# Fitting a helical minibinder to a DUF2442 protein

This site on a bacterial DUF2442 domain-containing protein posed a problem of mixed chemistry. Exposed aromatic and aliphatic groups lay among carboxylates, histidines, arginines and loop backbone, so a binder had to cover nonpolar surface without stranding the polar groups beside it. All structures and binding outcomes described here were computational predictions, not measurements.

Target sequence: MRTHKVLNITNTKLLDGYRIALSFDDGHQQIVDFTPFLSSSHHPCVRAYLDPSLFAQFDLRHGELVWGDFDLCFPIMDLYNNTLLHDGERLAVA

Starting minibinder, 70 residues: NESEKEYAKELKELYKRLQRTLEQYIEEFNSNDDEEIGDQLKKKIKLYEKMLKRFQKMLILFLYLKKKNQ

This is the structural model for those sequences.
């Protein structure tokens, strides 16, 4: 049996800090904490999202999590598996 | 410094994962015969193309500025 499933985020909820609860259309749920990605960033455009009001302005478009100008860009499977970029955190964990 | 080198490496890996996701959507679109799913994939493809374009600009600028030294 062959199925072409397109994974979609169907619901988002901003939690405390920089955490977002995500619901996927296959029933999967994930809580992603963006703090390590934001705080370890060396790029000013990314670090700007440490401003909570700016971080809160995410949206769902075509089942994908986006921020307006795409300054934060994450493949959907990184969100699904909670495996974001962790360069600073990877140094800390590795 | 070393943490900046690791950050650059992680950015490149994230960029590659974004590219891989786009490639997967294109492959699924090309093999798909459901019109509704195909329309959905088209929109995701266009979205990821914009994300990659932005990410690429940010990555290039970061690497260029770090090469110039502060």
């Amino acid at each position: 049996m062959r199925t072409h499933k397109v994974l979609n985020i169907t619901n988002t909820k901003l939690l405390d800090g920089y955490r977002i609860a995500l619901s996927f259309d296959d029933g999967h749920q994930q809580i992603v904490d963006f703090t390590p990605f934001l705080s370890s960033s060396h790029h000013p455009c990314v670090r700007a999202y440490l401003d909570p009001s700016l971080f809160a302005q995410f949206d769902l478009r075509h089942g994908e999590l986006v921020w307006g100008d795409f300054d934060l860009c994450f493949p959907i499977m990184d969100l699904y598996n909670n495996t974001l970029l962790h360069d600073g955190e990877r140094l800390a964990v590795a | 410094n070393e943490s900046e080198k690791e950050y650059a490496k992680e950015l490149k890996e994230l960029y590659k994962r974004l590219q891989r996701t786009l490639e997967q959507y294109i492959e699924e679109f090309n093999s798909n015969d459901d019109e509704e799913i195909g329309d959905q994939l088209k929109k995701k493809i266009k979205l990821y193309e914009k994300m990659l374009k932005r990410f690429q600009k940010m990555l290039i600028l970061f690497l260029y500025l770090k090469k110039k030294n502060q």

The binder met the target with two helices. Each candidate was made from the best design so far and compared with it.

## Candidate 1: p.Met51Asp

The substitution p.Met51Asp was predicted to weaken binding and was dropped. In the binder's second helix, methionine had rested against target Phe70 and Cys73. Aspartate still reached Cys73 and hydrogen-bonded to its backbone, but lost Phe70. The new bond probably could not repay the lost packing and the cost of partly burying a charge.

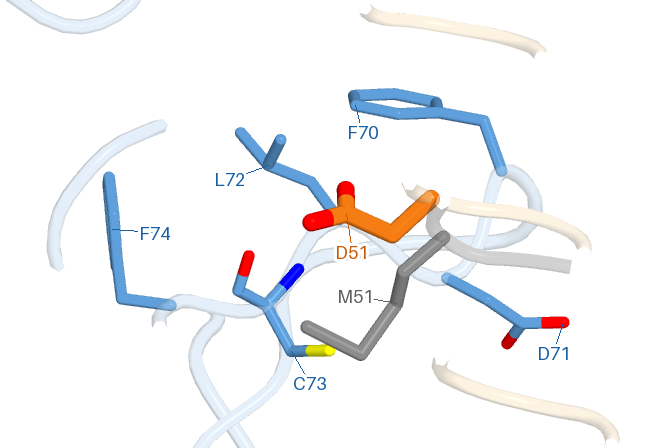
Close-up of p.Met51Asp, with the old side chain gray, the new one orange, and target residues including Phe70 and Cys73 blue. These views use one predicted model apiece and draw its polar contacts as dashes; the text counts only contacts that most of the models share.

## Candidate 2: p.Glu6Ile

With p.Glu6Ile, predicted binding was essentially unchanged. Isoleucine removed a first-helix negative charge near target Asp87 but found no lasting partner, while binder Tyr7 gained contact with target Ser40. Relieving that repulsion seemed to offer little by itself, and the starting design stayed.

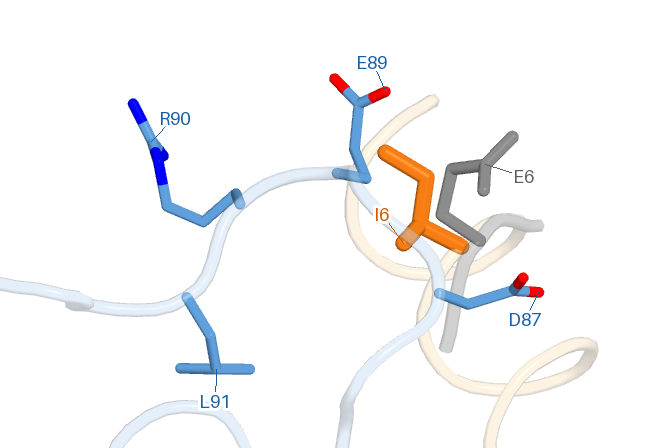
The p.Glu6Ile substitution beside target Asp87, Glu89 and Arg90.

## Candidate 3: p.Leu14Met + p.Arg54Lys

The modelled interface deteriorated with p.Leu14Met + p.Arg54Lys, and neither was kept. In the first helix, methionine retained target Pro75 but exchanged Phe37 for Phe74. In the second, lysine preserved arginine's packing against target Phe70 and its salt bridge to Asp71. Binder Tyr7 also lost its hydrogen bond to target Ser41. The two substitutions' effects could not be separated.

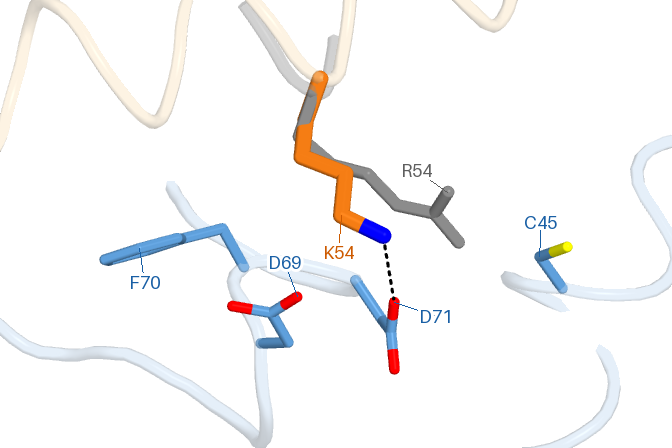
The p.Arg54Lys substitution with target Asp69, Phe70 and Asp71.

## Candidate 4: p.Lys12Ile

By the model, p.Lys12Ile left the design about as likely to bind, and it was not adopted. Neither side chain at this first-helix position made sustained contact with the target, which probably explained the indifference.

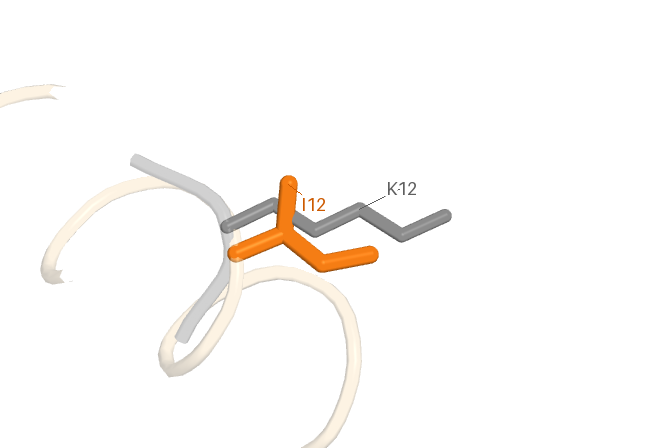
The p.Lys12Ile substitution, with no target residue near enough to draw.

## Candidate 5: p.Glu6Ile + p.Phe55Gln

Together, p.Glu6Ile + p.Phe55Gln were predicted to strengthen binding, and this became the best design so far. Binder Ile6 again had no stable partner. In the second helix, Phe55 had only grazed target Cys73, whereas glutamine packed against it and hydrogen-bonded to the backbone of target Phe70. Binder Leu14 also gained target Phe74.

Since p.Glu6Ile alone had been neutral, glutamine was the likelier source of the gain, although cooperation remained possible. Its amide offered the loop backbone a hydrogen-bonding partner that a phenyl ring could not.

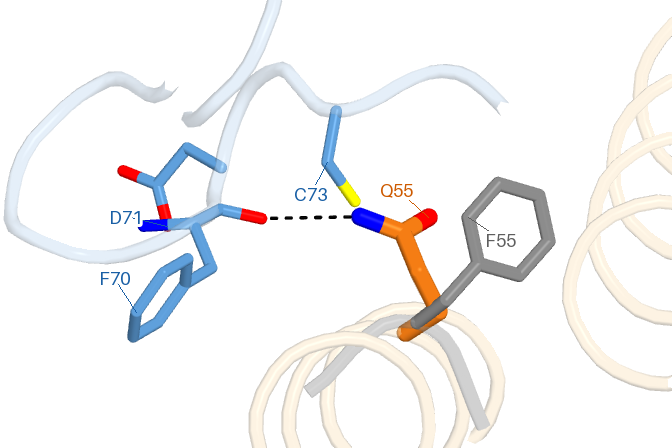
The p.Phe55Gln substitution next to target Phe70, Asp71 and Cys73.

## Candidate 6: p.Ile6Thr + p.Leu18Arg

The candidate carrying p.Ile6Thr + p.Leu18Arg was far less likely to bind, by the model, and was discarded. Threonine, like isoleucine, made no persistent contact. Leu18, in the binder's first helix, had covered target Phe74 and Pro75; arginine gave up both for a hydrogen bond to the Cys73 backbone. The binder shifted, and its Tyr7 lost target Ser41. Putting a charge against a nonpolar patch was the plausible cause, though arginine was not tested alone.

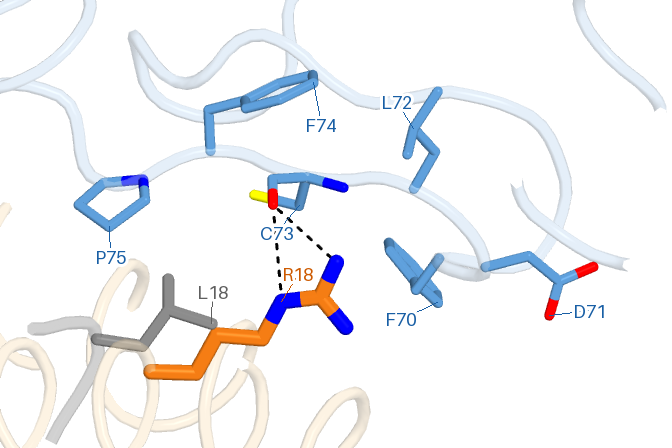
The p.Leu18Arg substitution with target Cys73, Phe74 and Pro75.

## Candidate 7: p.Tyr7Glu

The modelled interface improved with p.Tyr7Glu, which was carried forward. Early in the first helix, tyrosine had lain along target Ser41, His42 and His43, hydrogen-bonding to Ser41. Glutamate kept that bond, added another to the His42 backbone and formed a salt bridge with target Arg90.

Nearby, binder Ile6 now packed against target Arg90 and Val93, and binder Glu2 reached Val93, although binder Leu14 lost target Phe37. The carboxylate appeared to anchor this end of the helix by engaging two separate stretches of the target at once.

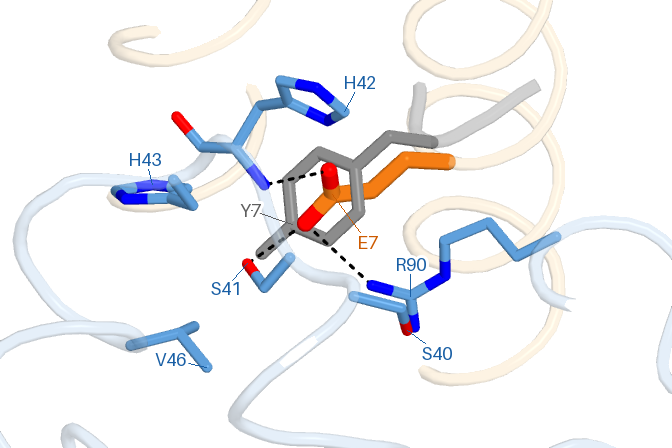
The p.Tyr7Glu substitution among target Ser41, His42, His43 and Arg90.

## Candidate 8: p.Lys50Arg

Predicted binding held steady with p.Lys50Arg, so lysine stayed. Both side chains leaned from the second helix onto target Phe70. Arginine also brought its charge close to target Arg61, without an evident net penalty.

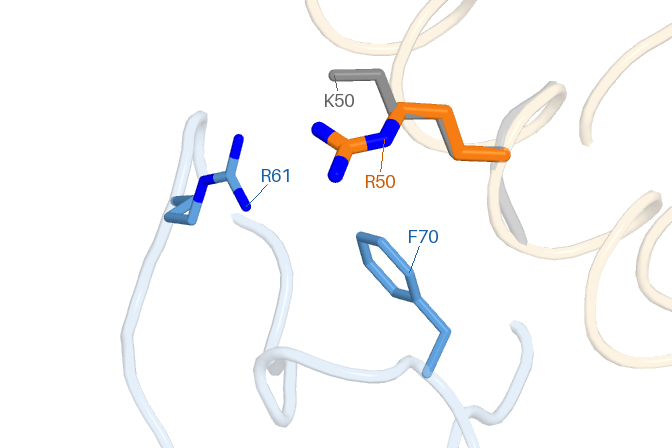
The p.Lys50Arg substitution with target Arg61 and Phe70.

## Candidate 9: p.Leu18Asn

Introducing p.Leu18Asn made binding less likely, by the model, and leucine was retained. Asparagine still touched target Pro75 but no longer Phe74, and binder Glu2 and Ile6 lost target Val93. As with arginine, a polar side chain seemed a poor replacement for leucine over these two rings.

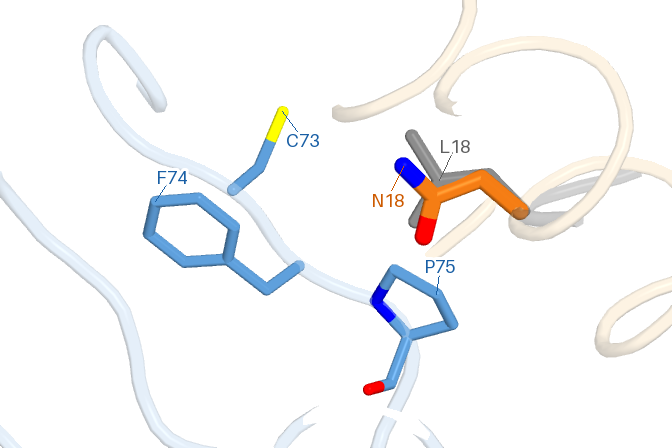
The p.Leu18Asn substitution beside target Cys73, Phe74 and Pro75.

## Candidate 10: p.Lys43Leu + p.Tyr48Pro

With p.Lys43Leu + p.Tyr48Pro, both in the second helix, the modelled interface deteriorated sharply, and the pair was dropped. Leucine maintained lysine's contact with target His62. Binder Tyr48 had packed against target Glu64 and Pro75 while hydrogen-bonding to Glu64 and the Ile76 backbone; proline did none of this. Because proline also lacks the amide hydrogen needed for helical bonding, it was the stronger suspect, though not an isolated one.

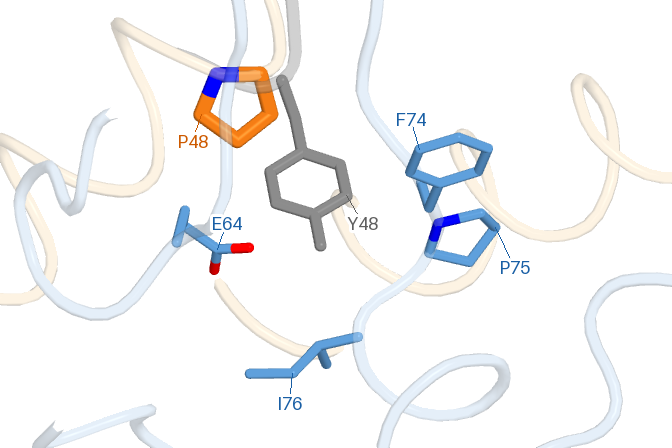
The p.Tyr48Pro substitution with target Glu64, Pro75 and Ile76.

## Candidate 11: p.Glu7Arg

The charge reversal p.Glu7Arg was predicted to weaken binding and was set aside. Arginine merely brushed target Ser40, forfeiting the hydrogen bonds to Ser41 and His42 and the salt bridge to Arg90. Binder Ile6 lost its contact with that target arginine too. A cation was presumably ill suited to the partners the carboxylate had gathered.

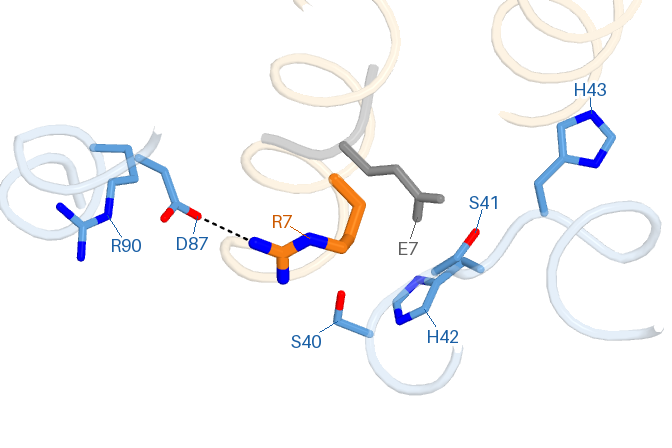
The p.Glu7Arg substitution near target Ser40, Ser41, His42 and Arg90.

## Candidate 12: p.Tyr25Phe

The substitution p.Tyr25Phe made no appreciable difference to predicted binding and was not kept. From the first helix, tyrosine had contacted target Val6 and hydrogen-bonded to Glu64, which phenylalanine only skimmed. The hydroxyl seemed dispensable, perhaps because binder Lys44 and Tyr48 also engaged that carboxylate.

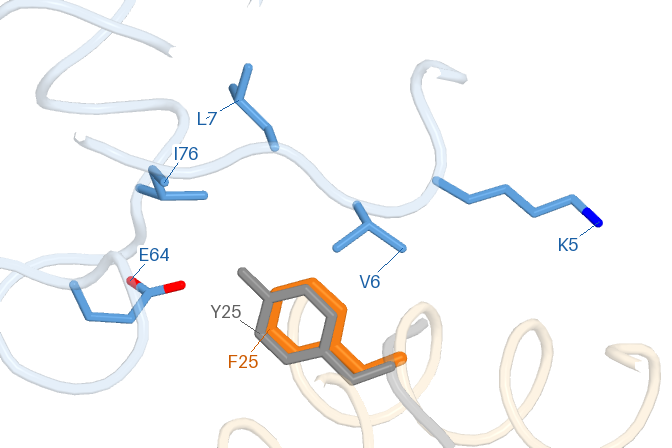
The p.Tyr25Phe substitution with target Val6 and Glu64.

## Candidate 13: p.Glu10Ser

After p.Glu10Ser, the design was about equally likely to bind, by the model, and glutamate stayed. This first-helix glutamate had formed a salt bridge with target Arg90 while sitting near the like-charged Asp87. Serine instead hydrogen-bonded to target Glu89, and some packing near the binder's amino terminus disappeared. The gains and losses may have cancelled.

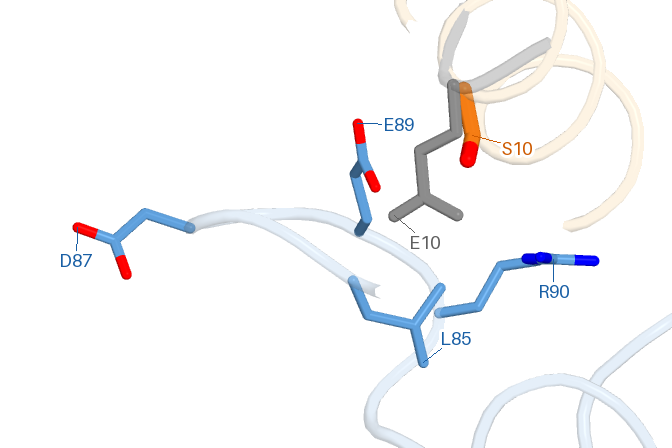
The p.Glu10Ser substitution beside target Asp87, Glu89 and Arg90.

## Candidate 14: p.Glu10Ala + p.Tyr48Lys

Combining p.Glu10Ala + p.Tyr48Lys was predicted to weaken binding, and neither went forward. Alanine had no lasting target contact. Lysine formed a salt bridge with target Glu64 but lacked tyrosine's contacts with Pro75 and the Ile76 backbone. Binder Ile6 and Glu7 also lost packing against target Arg90. The earlier tolerance of serine at binder position 10 pointed toward the missing tyrosine, but serine had made a replacement hydrogen bond, so alanine might have contributed.

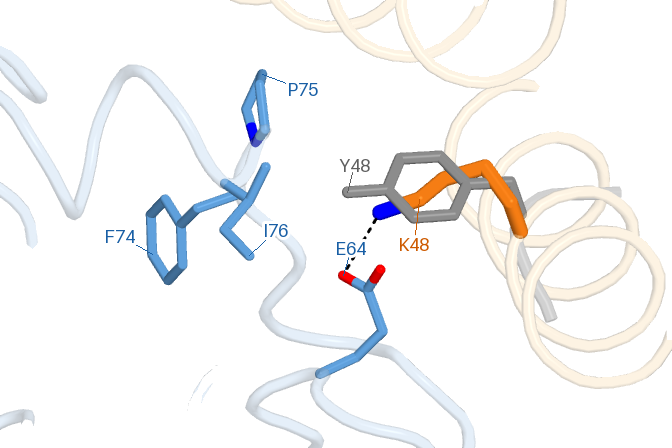
The p.Tyr48Lys substitution next to target Glu64, Pro75 and Ile76.

## Candidate 15: p.Leu41Ile

The modelled interface neither improved nor deteriorated with p.Leu41Ile, and leucine remained. Either isomer reached target Val6 from the second helix, suggesting that this nonpolar contact tolerated a change in branching.

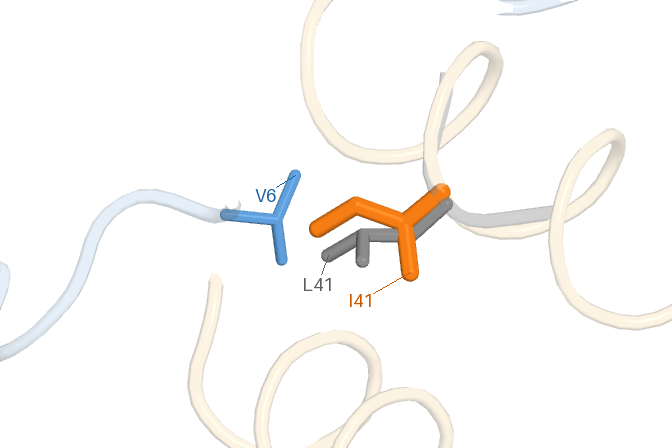
The p.Leu41Ile substitution with target Val6.

## Candidate 16: p.Glu7Ala

Truncation by p.Glu7Ala was predicted to weaken binding greatly and was rejected. Alanine touched target His42 but could reproduce neither glutamate's hydrogen bonds nor its salt bridge, and binder Glu2, Glu4 and Ile6 each lost packing. This suggested that the polar network itself mattered. The contacts did not explain why alanine fared worse than arginine.

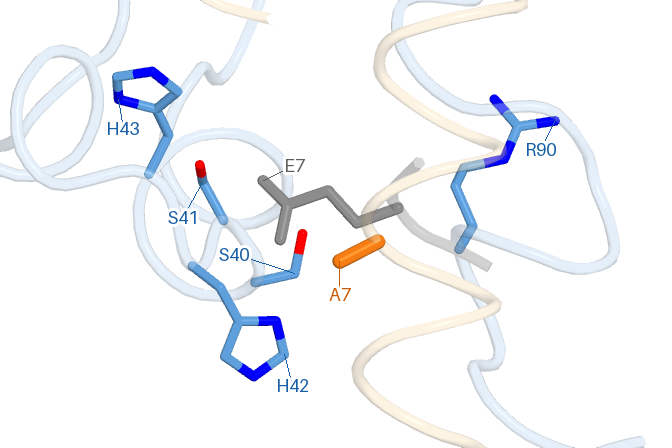
The p.Glu7Ala substitution near target Ser41, His42 and Arg90.

## Candidate 17: p.Lys50Ile

With p.Lys50Ile, predicted binding was much the same, and the substitution was not adopted. Isoleucine lay against target Phe70, as lysine and arginine had. That contact apparently needed only a stretch of hydrocarbon, with or without a positive charge.

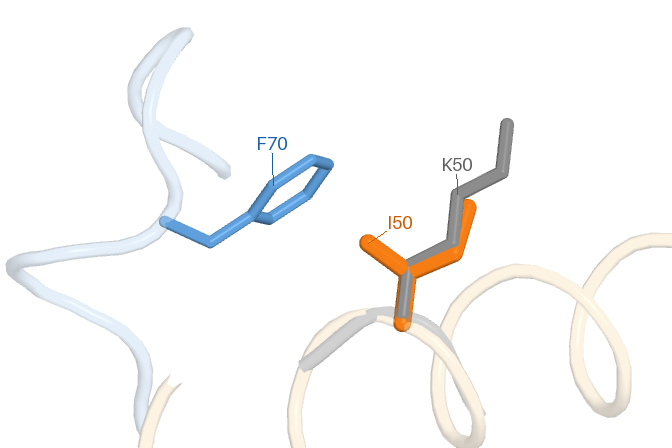
The p.Lys50Ile substitution beside target Phe70.

## The resulting design: p.Glu6Ile + p.Tyr7Glu + p.Phe55Gln

Candidate 7, carrying p.Glu6Ile + p.Tyr7Glu + p.Phe55Gln, was the best overall. By the model it was far more likely to bind than the starting design, and its interface was predicted with confidence.

Final sequence: NESEKIEAKELKELYKRLQRTLEQYIEEFNSNDDEEIGDQLKKKIKLYEKMLKRQQKMLILFLYLKKKNQ

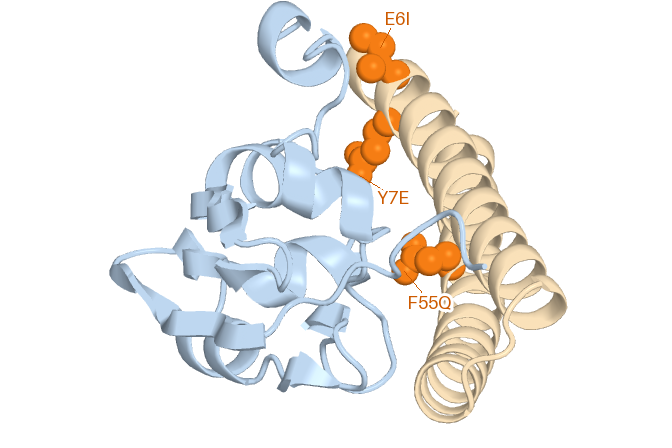
The whole complex, with the target pale blue, the binder pale orange, and the side chains from p.Glu6Ile + p.Tyr7Glu + p.Phe55Gln as orange spheres.

## What this target wanted from a binder

The predictions favored nonpolar cover for the target's rings, with binder Leu18 on target Phe74 and Pro75 and binder Met51 on target Phe70 and Cys73. They also appeared to favor keeping binder Tyr48, which combined packing with hydrogen bonds, although that evidence came from paired substitutions.

Around this core, the predictions favored well-placed polar groups: glutamate at binder position 7, linking target Ser41, His42 and Arg90, and probably glutamine at binder position 55, meeting the target's Phe70 backbone. Binder Arg17 and Lys44 formed salt bridges with target Asp78 and Glu64, respectively, but were never varied. Binder positions 12, 25, 41 and 50 tolerated the replacements tried, and position 10 accepted serine.

The changes to avoid, as modelled, were charged or polar residues at binder position 18, aspartate at 51, probably proline or lysine at 48, and loss of the carboxylate at 7. A new hydrogen bond seemed to pay when the surrounding packing survived, but not when it displaced a snug nonpolar contact.